# Interface mutations in an antibody Fv designed against a Skermanella PAS domain-containing protein

The target is a PAS domain-containing protein from Skermanella, and its sequence here may represent a single domain. The site spans a helical stretch, neighbouring strands and several loops.

Target sequence: MPRRLDIDPAEFPVPLPNLLLLNILDGKPWFTYRVAGAKLSWLYRRPLTGQPLGEGMPEPERTELIAGAMSVASSGMPGYRRGDLGWCGRDYLDFEELLLPLAGADGGTAMILGIMMISDPQGKDC

Starting Fv: VH: QVQLVQSGAEVKKPGASVKVSCKASGYTFSTLVINWMRQAPGQGLEWMGWILDFFGLTTYADKFQGRVTFTLDTSISTAYMELSRLRSDDTAVYYCARGANYIIRGGKDYWGQGTLVTVSS VL: DVVMTQSPLSLPVTLGQPASISCRSSQSLVQINGINFLHWYLQKPGQSPQLLIYLASNRYSGVPDRFSGSGSGTDFTLKISRVEAEDVGVYYCMQILQAPPTFGQGTKLEIK

The two are predicted to dock like this:
């Protein structure tokens, strides 16, 4: 399992607005946003920090999002998904999302670092 | 569309090293995550580890720790797997794959075509 | 490591007949939200593995509806309702709950 990254998200080689950081909880809602980049807030049309992962999303998108995060937390492996943004009224945009497990002091997964990239139909970053 | 193209087959003697390349294309962002698996003849698949392009983060399966090295050349979107001190039981087809640990509606699971490495005296 | 055990290891089937493949894990793969962290792959002759079923029961994009997955916890089943010639190959289950991810031994499906 990869070790927890002890670095400021601003030091990542990807745009800070595309980053997210999830707290892992022992029960519902299982994950909350500790950090959510501005592009994610724009995408979801609301602030995300402190909110449950998937709050306000329709099914099955909500359950699938949470399941992906659970897979990463339990497996200790990176997770990847892609899709369109039709559920939030932007079906002309595609997304790719990478989730990375961050190890804690005890060697288990303590947090999840995420990177979400959004592109138009020609593959251009937005 | 994402495509993973691997280097060609190799024949090696015991004690040698092999380096397999995996070139990725069709990504919409600069981050590259590559899993490495292998499959011995007539056997099942075995996970070897993964590498992420930023921070140079690697995880090696315990069985291969100390013999395998993953590297990336992000300028050409290419991952490498080098396995040293080869033994005859390292004969296998080696695969690279992207983002394979979960797939949600609309997700993609991409595998290279495989690279046969034969280790014989 | 989580051990994945498939049966049968060899599965000759007549065209048009159903097929069933079992996969058992040494540990439960279900999480508290009811999600089972198991995938099924098909490796056709001369090809790399391709995903068929994700999270125990969901068909991957482009997979025909004659393929279905079921099961929970430690026991999982892949079913093909009517086998076609293109279904020949080796089927693998894979657990993704814990590192390292592990695969079953494979089930070779052949047309008799």
């Amino acid at each position: 399992m990869p070790r927890r990254l002890d670095i400021d998200p601003a030091e990542f080689p990807v745009p800070l607005p595309n980053l997210l950081l999830l707290n892992i909880l022992d029960g519902k809602p299982w994950f909350t946003y500790r950090v959510a980049g501005a592009k994610l807030s724009w995408l979801y049309r609301r602030p995300l920090t402190g909110q449950p992962l998937g709050e306000g999303m329709p099914e099955p998108e909500r359950t699938e999002l949470i399941a992906g995060a659970m897979s990463v937390a339990s497996s200790g492996m990176p997770g990847y998904r892609r899709g369109d943004l039709g559920w939030c009224g932007r079906d002309y945009l595609d997304f790719e999302e990478l989730l990375l497990p961050l190890a804690g002091a005890d060697g288990g997964t303590a947090m999840i670092l995420g990177i979400m990239m959004i592109s138009d139909p020609q593959g251009k970053d937005c | 569309q994402v495509q993973l193209v691997q280097s060609g087959a190799e024949v090696k003697k015991p004690g040698a090293s092999v380096k397999v390349s995996c070139k990725a294309s069709g990504y919409t962002f600069s981050t590259l995550v590559i899993n490495w698996m292998r499959q011995a003849p007539g056997q099942g698949l075995e996970w070897m580890g993964w590498i992420l392009d930023f921070f140079g983060l690697t995880t090696y399966a315990d069985k291969f720790q100390g013999r395998v090295t993953f590297t990336l050349d992000t300028s050409i979107s290419t991952a490498y797997m080098e396995l040293s001190r080869l033994r005859s039981d390292d004969t296998a087809v080696y695969y690279c794959a992207r983002g394979a640990n979960y797939i949600i509606r609309g997700g993609k699971d991409y595998w290279g075509q495989g690279t046969l490495v034969t280790v014989s005296s | 490591d989580v051990v994945m055990t498939q049966s049968p290891l060899s599965l000759p089937v007549t065209l048009g007949q159903p097929a069933s493949i079992s996969c058992r894990s040494s540990q439960s793969l279900v999480q508290i939200n009811g999600i089972n962290f198991l995938h099924w792959y098909l490796q056709k002759p001369g090809q790399s593995p391709q995903l068929l079923i994700y999270l125990a029961s969901n068909r991957y994009s482009g997979v025909p509806d004659r393929f279905s997955g079921s099961g929970s916890g430690t026991d999982f089943t892949l079913k093909i309702s009517r086998v076609e010639a293109e279904d020949v190959g080796v089927y693998y289950c894979m657990q993704i709950l814990q590192a390292p991810p592990t695969f079953g031994q494979g089930t070779k499906l052949e047309i008799k």

All structures and binding changes described here are computational predictions, not experimental observations. Binder residues carry the prefix VH or VL, and unprefixed residues belong to the target. Numbering is sequential along each chain. Each round mutates the working design, the best variant so far, and is compared with it.

## Round 1: VH F29N + VH R105Q

VH F29 rests against target E96 and M117, and VH R105 forms a salt bridge with E64. The pair of mutations is predicted to weaken binding and is dropped. The variant cannot be placed reliably on the target, so its contacts are unknown. Losing either the aromatic ring or the charge could be responsible.

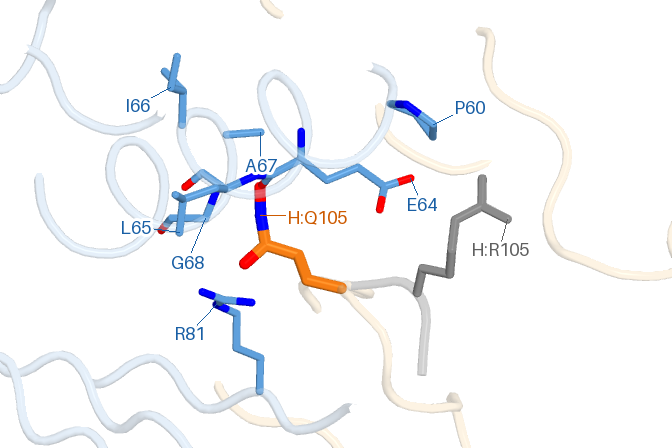
VH R105Q near target E64 and R81, with the old side chain gray, the new one orange and target residues blue. Dashes in these pictures mark polar contacts in a single prediction; the text goes by what most predictions agree on, which may be fewer bonds.

## Round 2: VH I104S + VL N33P

VH I104 in CDR-H3 contacts E64 and R81, while VL N33 in CDR-L1 meets W30 and M70. This variant comes out ahead in the prediction and becomes the working design. Both new residues only graze the target, but the VH R105 backbone gains a hydrogen bond to E64, and VL Q31 and VL I32 reach M70. Although some other contacts lapse, the loops may settle more favorably; neither mutation can be credited alone.

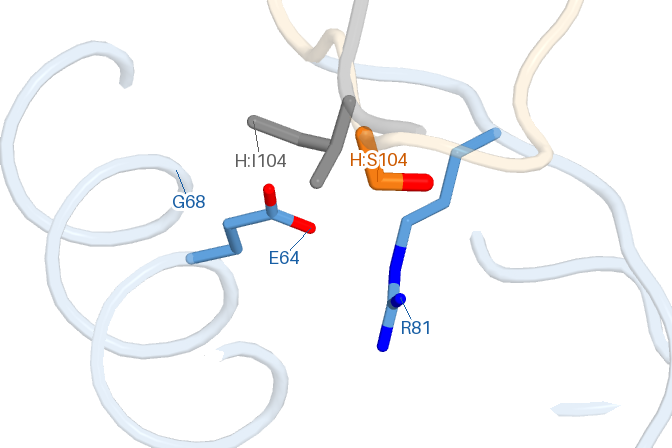
VH I104S beside target E64, G68 and R81.

## Round 3: VH R98Y + VL F37V

VH R98 lies against Y80 and pairs with the charge of E96; VL F37 covers helical A67, M70 and S71. The predicted effect is negative, and neither mutation is kept. VH Y98 hydrogen-bonds to Y80 but offers no salt bridge, and VL V37 falls short of the helix. Either loss may matter.

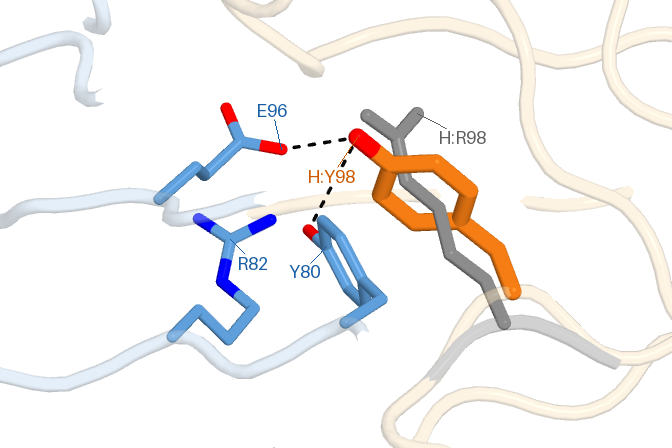
VH R98Y with target Y80, R82 and E96, the old binder overlaid on the new pose.

## Round 4: VL Q98M

VL Q98 in CDR-L3 only brushes S74 and S75. Predicted binding is essentially unchanged, so glutamine stays. Methionine likewise just skims S75, suggesting that this side chain contributes little.

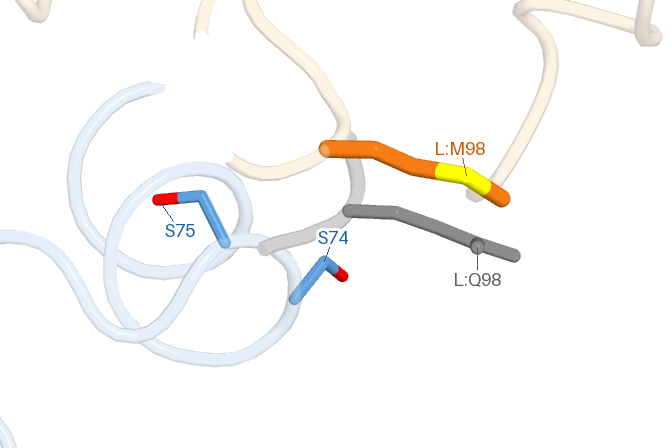
VL Q98M next to target S74 and S75.

## Round 5: VH T31R + VH L57W

VH T31 lightly touches V14 and L98, and VH L57 contacts P2 and I7 near the target's N-terminus. The variant comes out level in the prediction and is not adopted. VH R31 finds no stable partner, while VH W57 keeps only I7, so the added bulk seems to go unused.

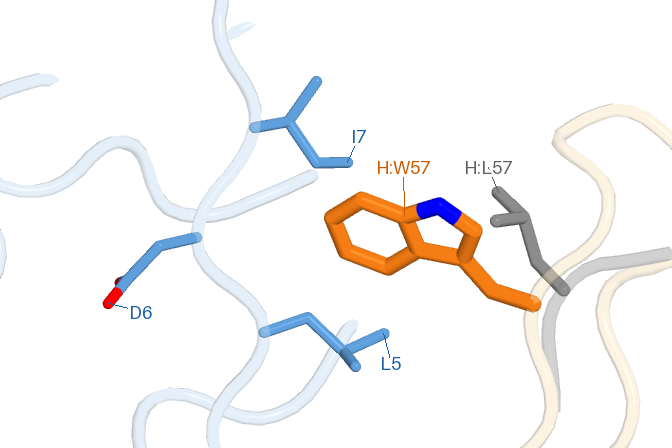
VH L57W with target L5, D6 and I7, the old binder overlaid on the new pose.

## Round 6: VL I32F + VL F37S

In CDR-L1, VL I32 sits against W30 and M70, and VL F37 against A67, M70 and S71. Together the mutations are predicted to weaken binding, and both are discarded. VL F32 adds I66, but VL S37 loses hold of the helix. As in round 3, removing the ring at VL 37 is a plausible cause, though neither round isolates it.

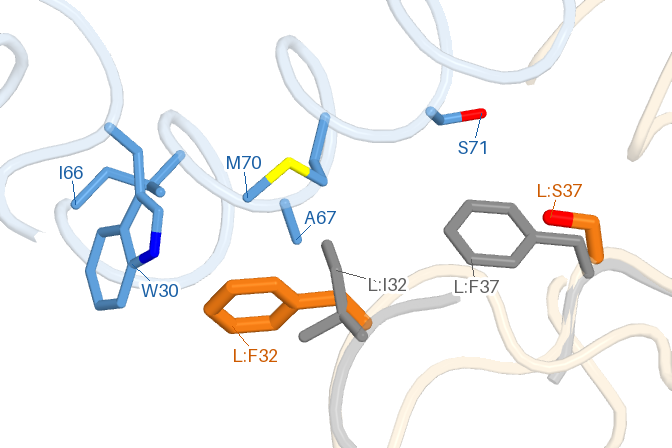
VL I32F + VL F37S with target W30, I66, A67, M70 and S71, the old binder overlaid on the new pose.

## Round 7: VL Y54D

Framework residue VL Y54 hydrogen-bonds to E64. Aspartate comes out behind in the prediction, so tyrosine remains. VL D54 has no lasting contact, and the VH R105 backbone bond to E64 also disappears. A short, acidic side chain probably cannot reach this glutamate and may repel it.

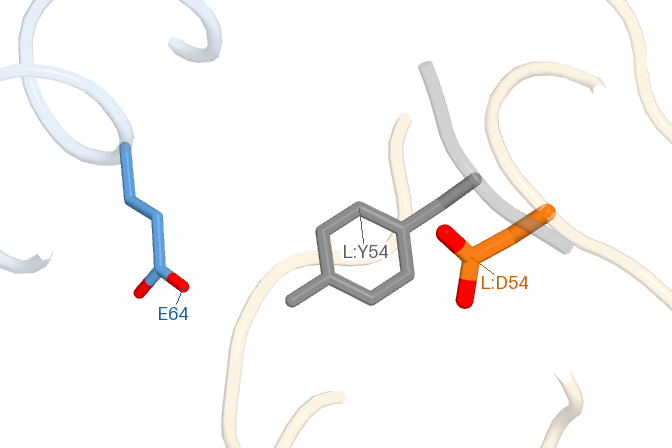
VL Y54D and target E64.

## Round 8: VH S104N + VL Y54D

VH S104 sits at the fringe of E64 and R81, and VL Y54 bonds to E64. The predicted effect is negative, leaving the working design as it is. VH N104 meets Y80, but the same hydrogen bonds to E64 are lost as in round 7. The asparagine apparently does not offset the aspartate.

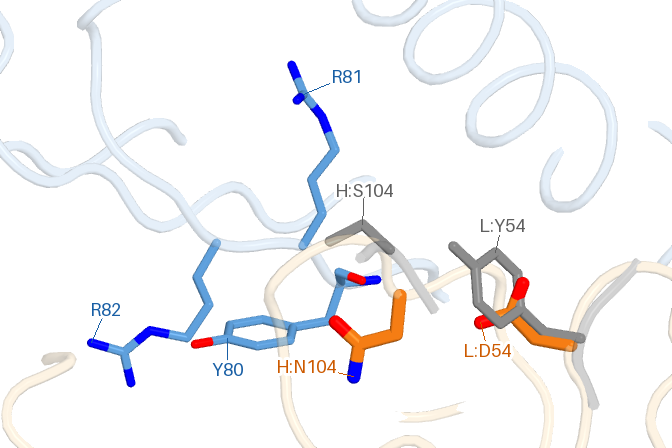
VH S104N + VL Y54D with target Y80, R81 and R82, the old binder overlaid on the new pose.

## Round 9: VH Y102R

VH Y102 in CDR-H3 lies between helical G68 and strand residues G79, Y80, R81, E97 and L99, hydrogen-bonding to R81 and E97. Arginine is predicted to strengthen binding and is carried forward. It occupies much the same pocket, adds V72 and forms a salt bridge with E97. Its long aliphatic stem probably stands in for the ring, while the charge pair appears to outweigh repulsion from nearby R81.

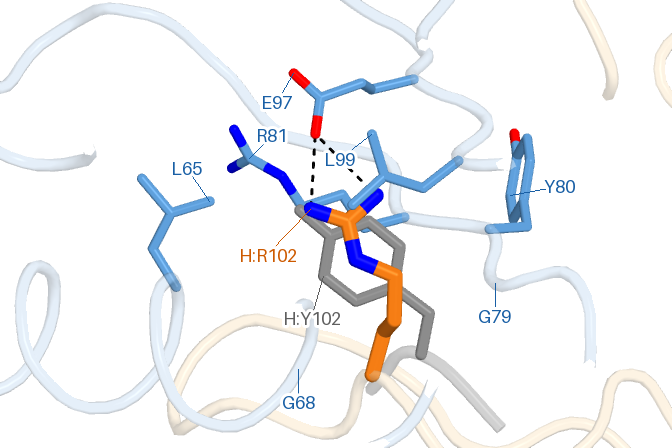
VH Y102R among target G68, Y80, R81, E97 and L99.

## Round 10: VH F55G + VH N101V

VH F55 in CDR-H2 leans on F12 and P13, and VH N101 hydrogen-bonds to the backbone of M77 and P78. The variant comes out far behind in the prediction and is set aside. VH G55 loses the target loop, and VH V101 touches M77 but has no polar side chain to bond with. The penalty may reflect both lost hydrophobic cover and lost hydrogen bonds.

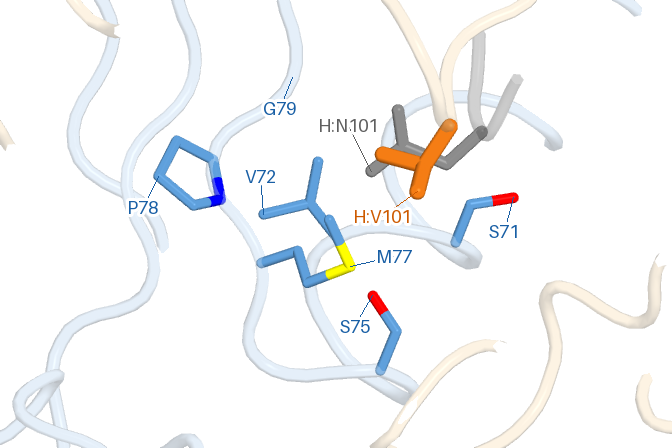
VH N101V near target S75, M77 and P78.

## Round 11: VL I35Y

VL I35 in CDR-L1 contacts helical T63 and A67. Tyrosine is predicted to weaken binding greatly, so isoleucine is retained. The ring reaches the same residues, while VH F54 loses L98 and VL L97 no longer rests on S74. Extra bulk may shift the Fv, but the contacts do not explain so large an effect.

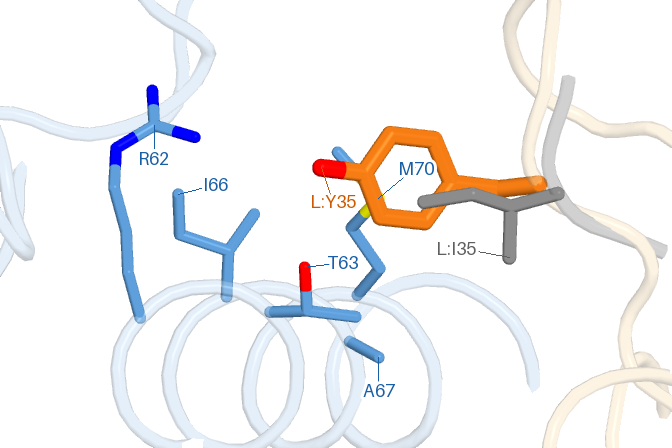
VL I35Y alongside target T63, I66 and A67.

## Round 12: VH G106N + VL A99G

VH G106 in CDR-H3 has no consistent target contact, and VL A99 in CDR-L3 touches S75. The predicted effect is positive, and both mutations enter the working design. VH N106 still lacks a steady partner, and VL G99 only grazes S75. The contacts do not account for the gain; a change in loop conformation is one possibility.

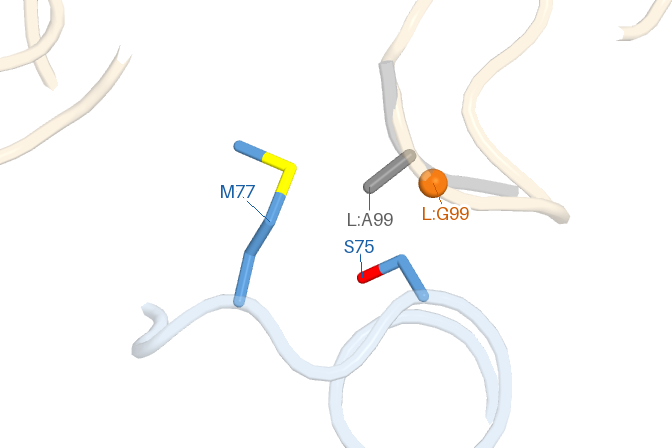
VL A99G beside target S75 and M77.

## Round 13: VH R102W + VL I96F

VH R102 fills its pocket and holds E97 through a salt bridge and a hydrogen bond to that residue's backbone. VL I96 bonds to S71 through its own backbone. This combination comes out behind in the prediction and is not kept. VL F96 preserves its bond and also lies against S71; VH W102 keeps most pocket contacts and adds L65, but loses V72 and E97. The missing link to E97 is a likely, though not isolated, cause.

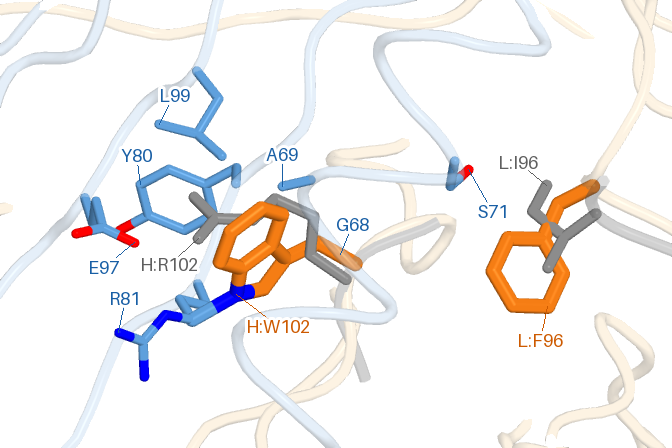
VH R102W + VL I96F with target S71, R81, E97 and L99.

## Round 14: VH G99L + VL L97R

VH G99 makes marginal contact with Y80, while VL L97 rests on S74 and shares a backbone hydrogen bond with S75. The predicted effect is strongly negative, and both mutations are rejected. VH L99 merely brushes M77, and VL R97 trades the leucine's contacts for a backbone bond to S74. VH contacts with Y80, R82 and L98 also lapse, suggesting that the larger residues disturb the wider fit.

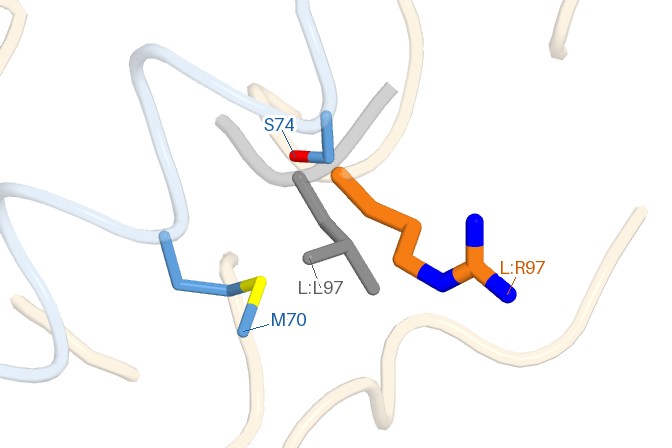
VL L97R near target M70 and S74.

## Round 15: VH Y27D + VH W50Y

VH Y27 in CDR-H1 contacts Y80, and VH W50 in CDR-H2 contacts P78. The prediction shows no appreciable change, and the working design stands. VH D27 lets go of Y80, but VH Y110 now meets it, and VH Y50 touches both M77 and P78. These gains may balance the loss.

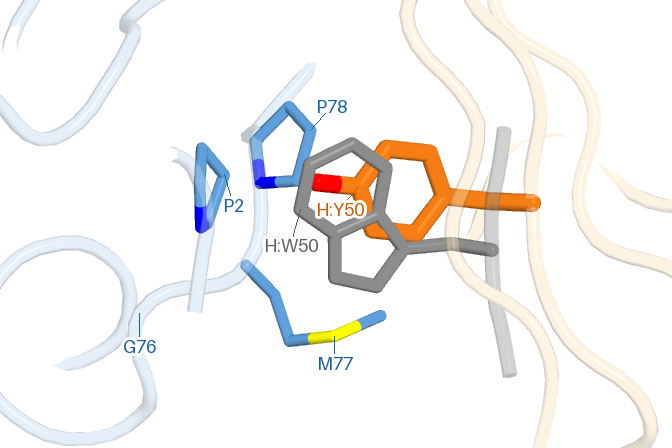
VH W50Y with target P2, M77 and P78.

## The final design and what the target favors

The best design overall is that of round 12, carrying VH Y102R + VH I104S + VH G106N + VL N33P + VL A99G. It comes out far ahead of the start in the prediction, and its interface is modelled with confidence.

Final Fv: VH: QVQLVQSGAEVKKPGASVKVSCKASGYTFSTLVINWMRQAPGQGLEWMGWILDFFGLTTYADKFQGRVTFTLDTSISTAYMELSRLRSDDTAVYYCARGANRISRNGKDYWGQGTLVTVSS VL: DVVMTQSPLSLPVTLGQPASISCRSSQSLVQIPGINFLHWYLQKPGQSPQLLIYLASNRYSGVPDRFSGSGSGTDFTLKISRVEAEDVGVYYCMQILQGPPTFGQGTKLEIK

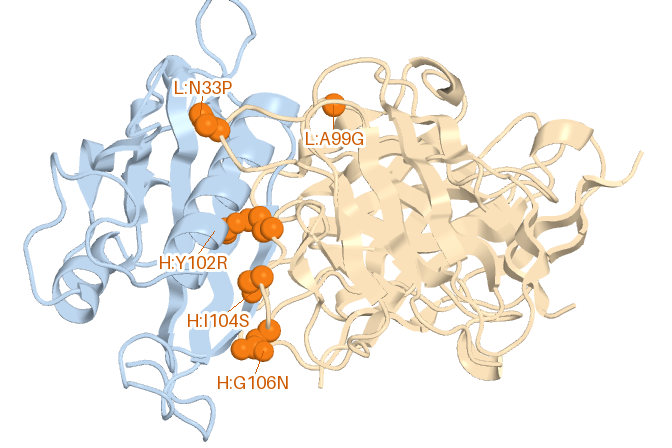
The whole final complex, with the target pale blue, the binder pale orange and side chains that differ from the start as orange spheres.

The clearest preferences come from single mutations. The predictions favor arginine at VH 102, reaching between helix and strands to E97; tyrosine over aspartate at VL 54, donating a hydrogen bond to E64; and compact isoleucine over tyrosine at VL 35.

Paired mutations give less certain support for aromatic rings at VH 29, VH 55 and VL 37, asparagine at VH 101 against the M77–P78 backbone, and leucine at VL 97. In the model, VH L52 and VH F54 add hydrophobic cover around L98. Serine at VH 104 with proline at VL 33, and asparagine at VH 106 with glycine at VL 99, are favored as pairs.

The predictions argue against placing an acid near E64, giving up the E97 salt bridge, stripping the rings that cover the helix and N-terminal loop, or adding bulk at VL 35 and perhaps VH 99.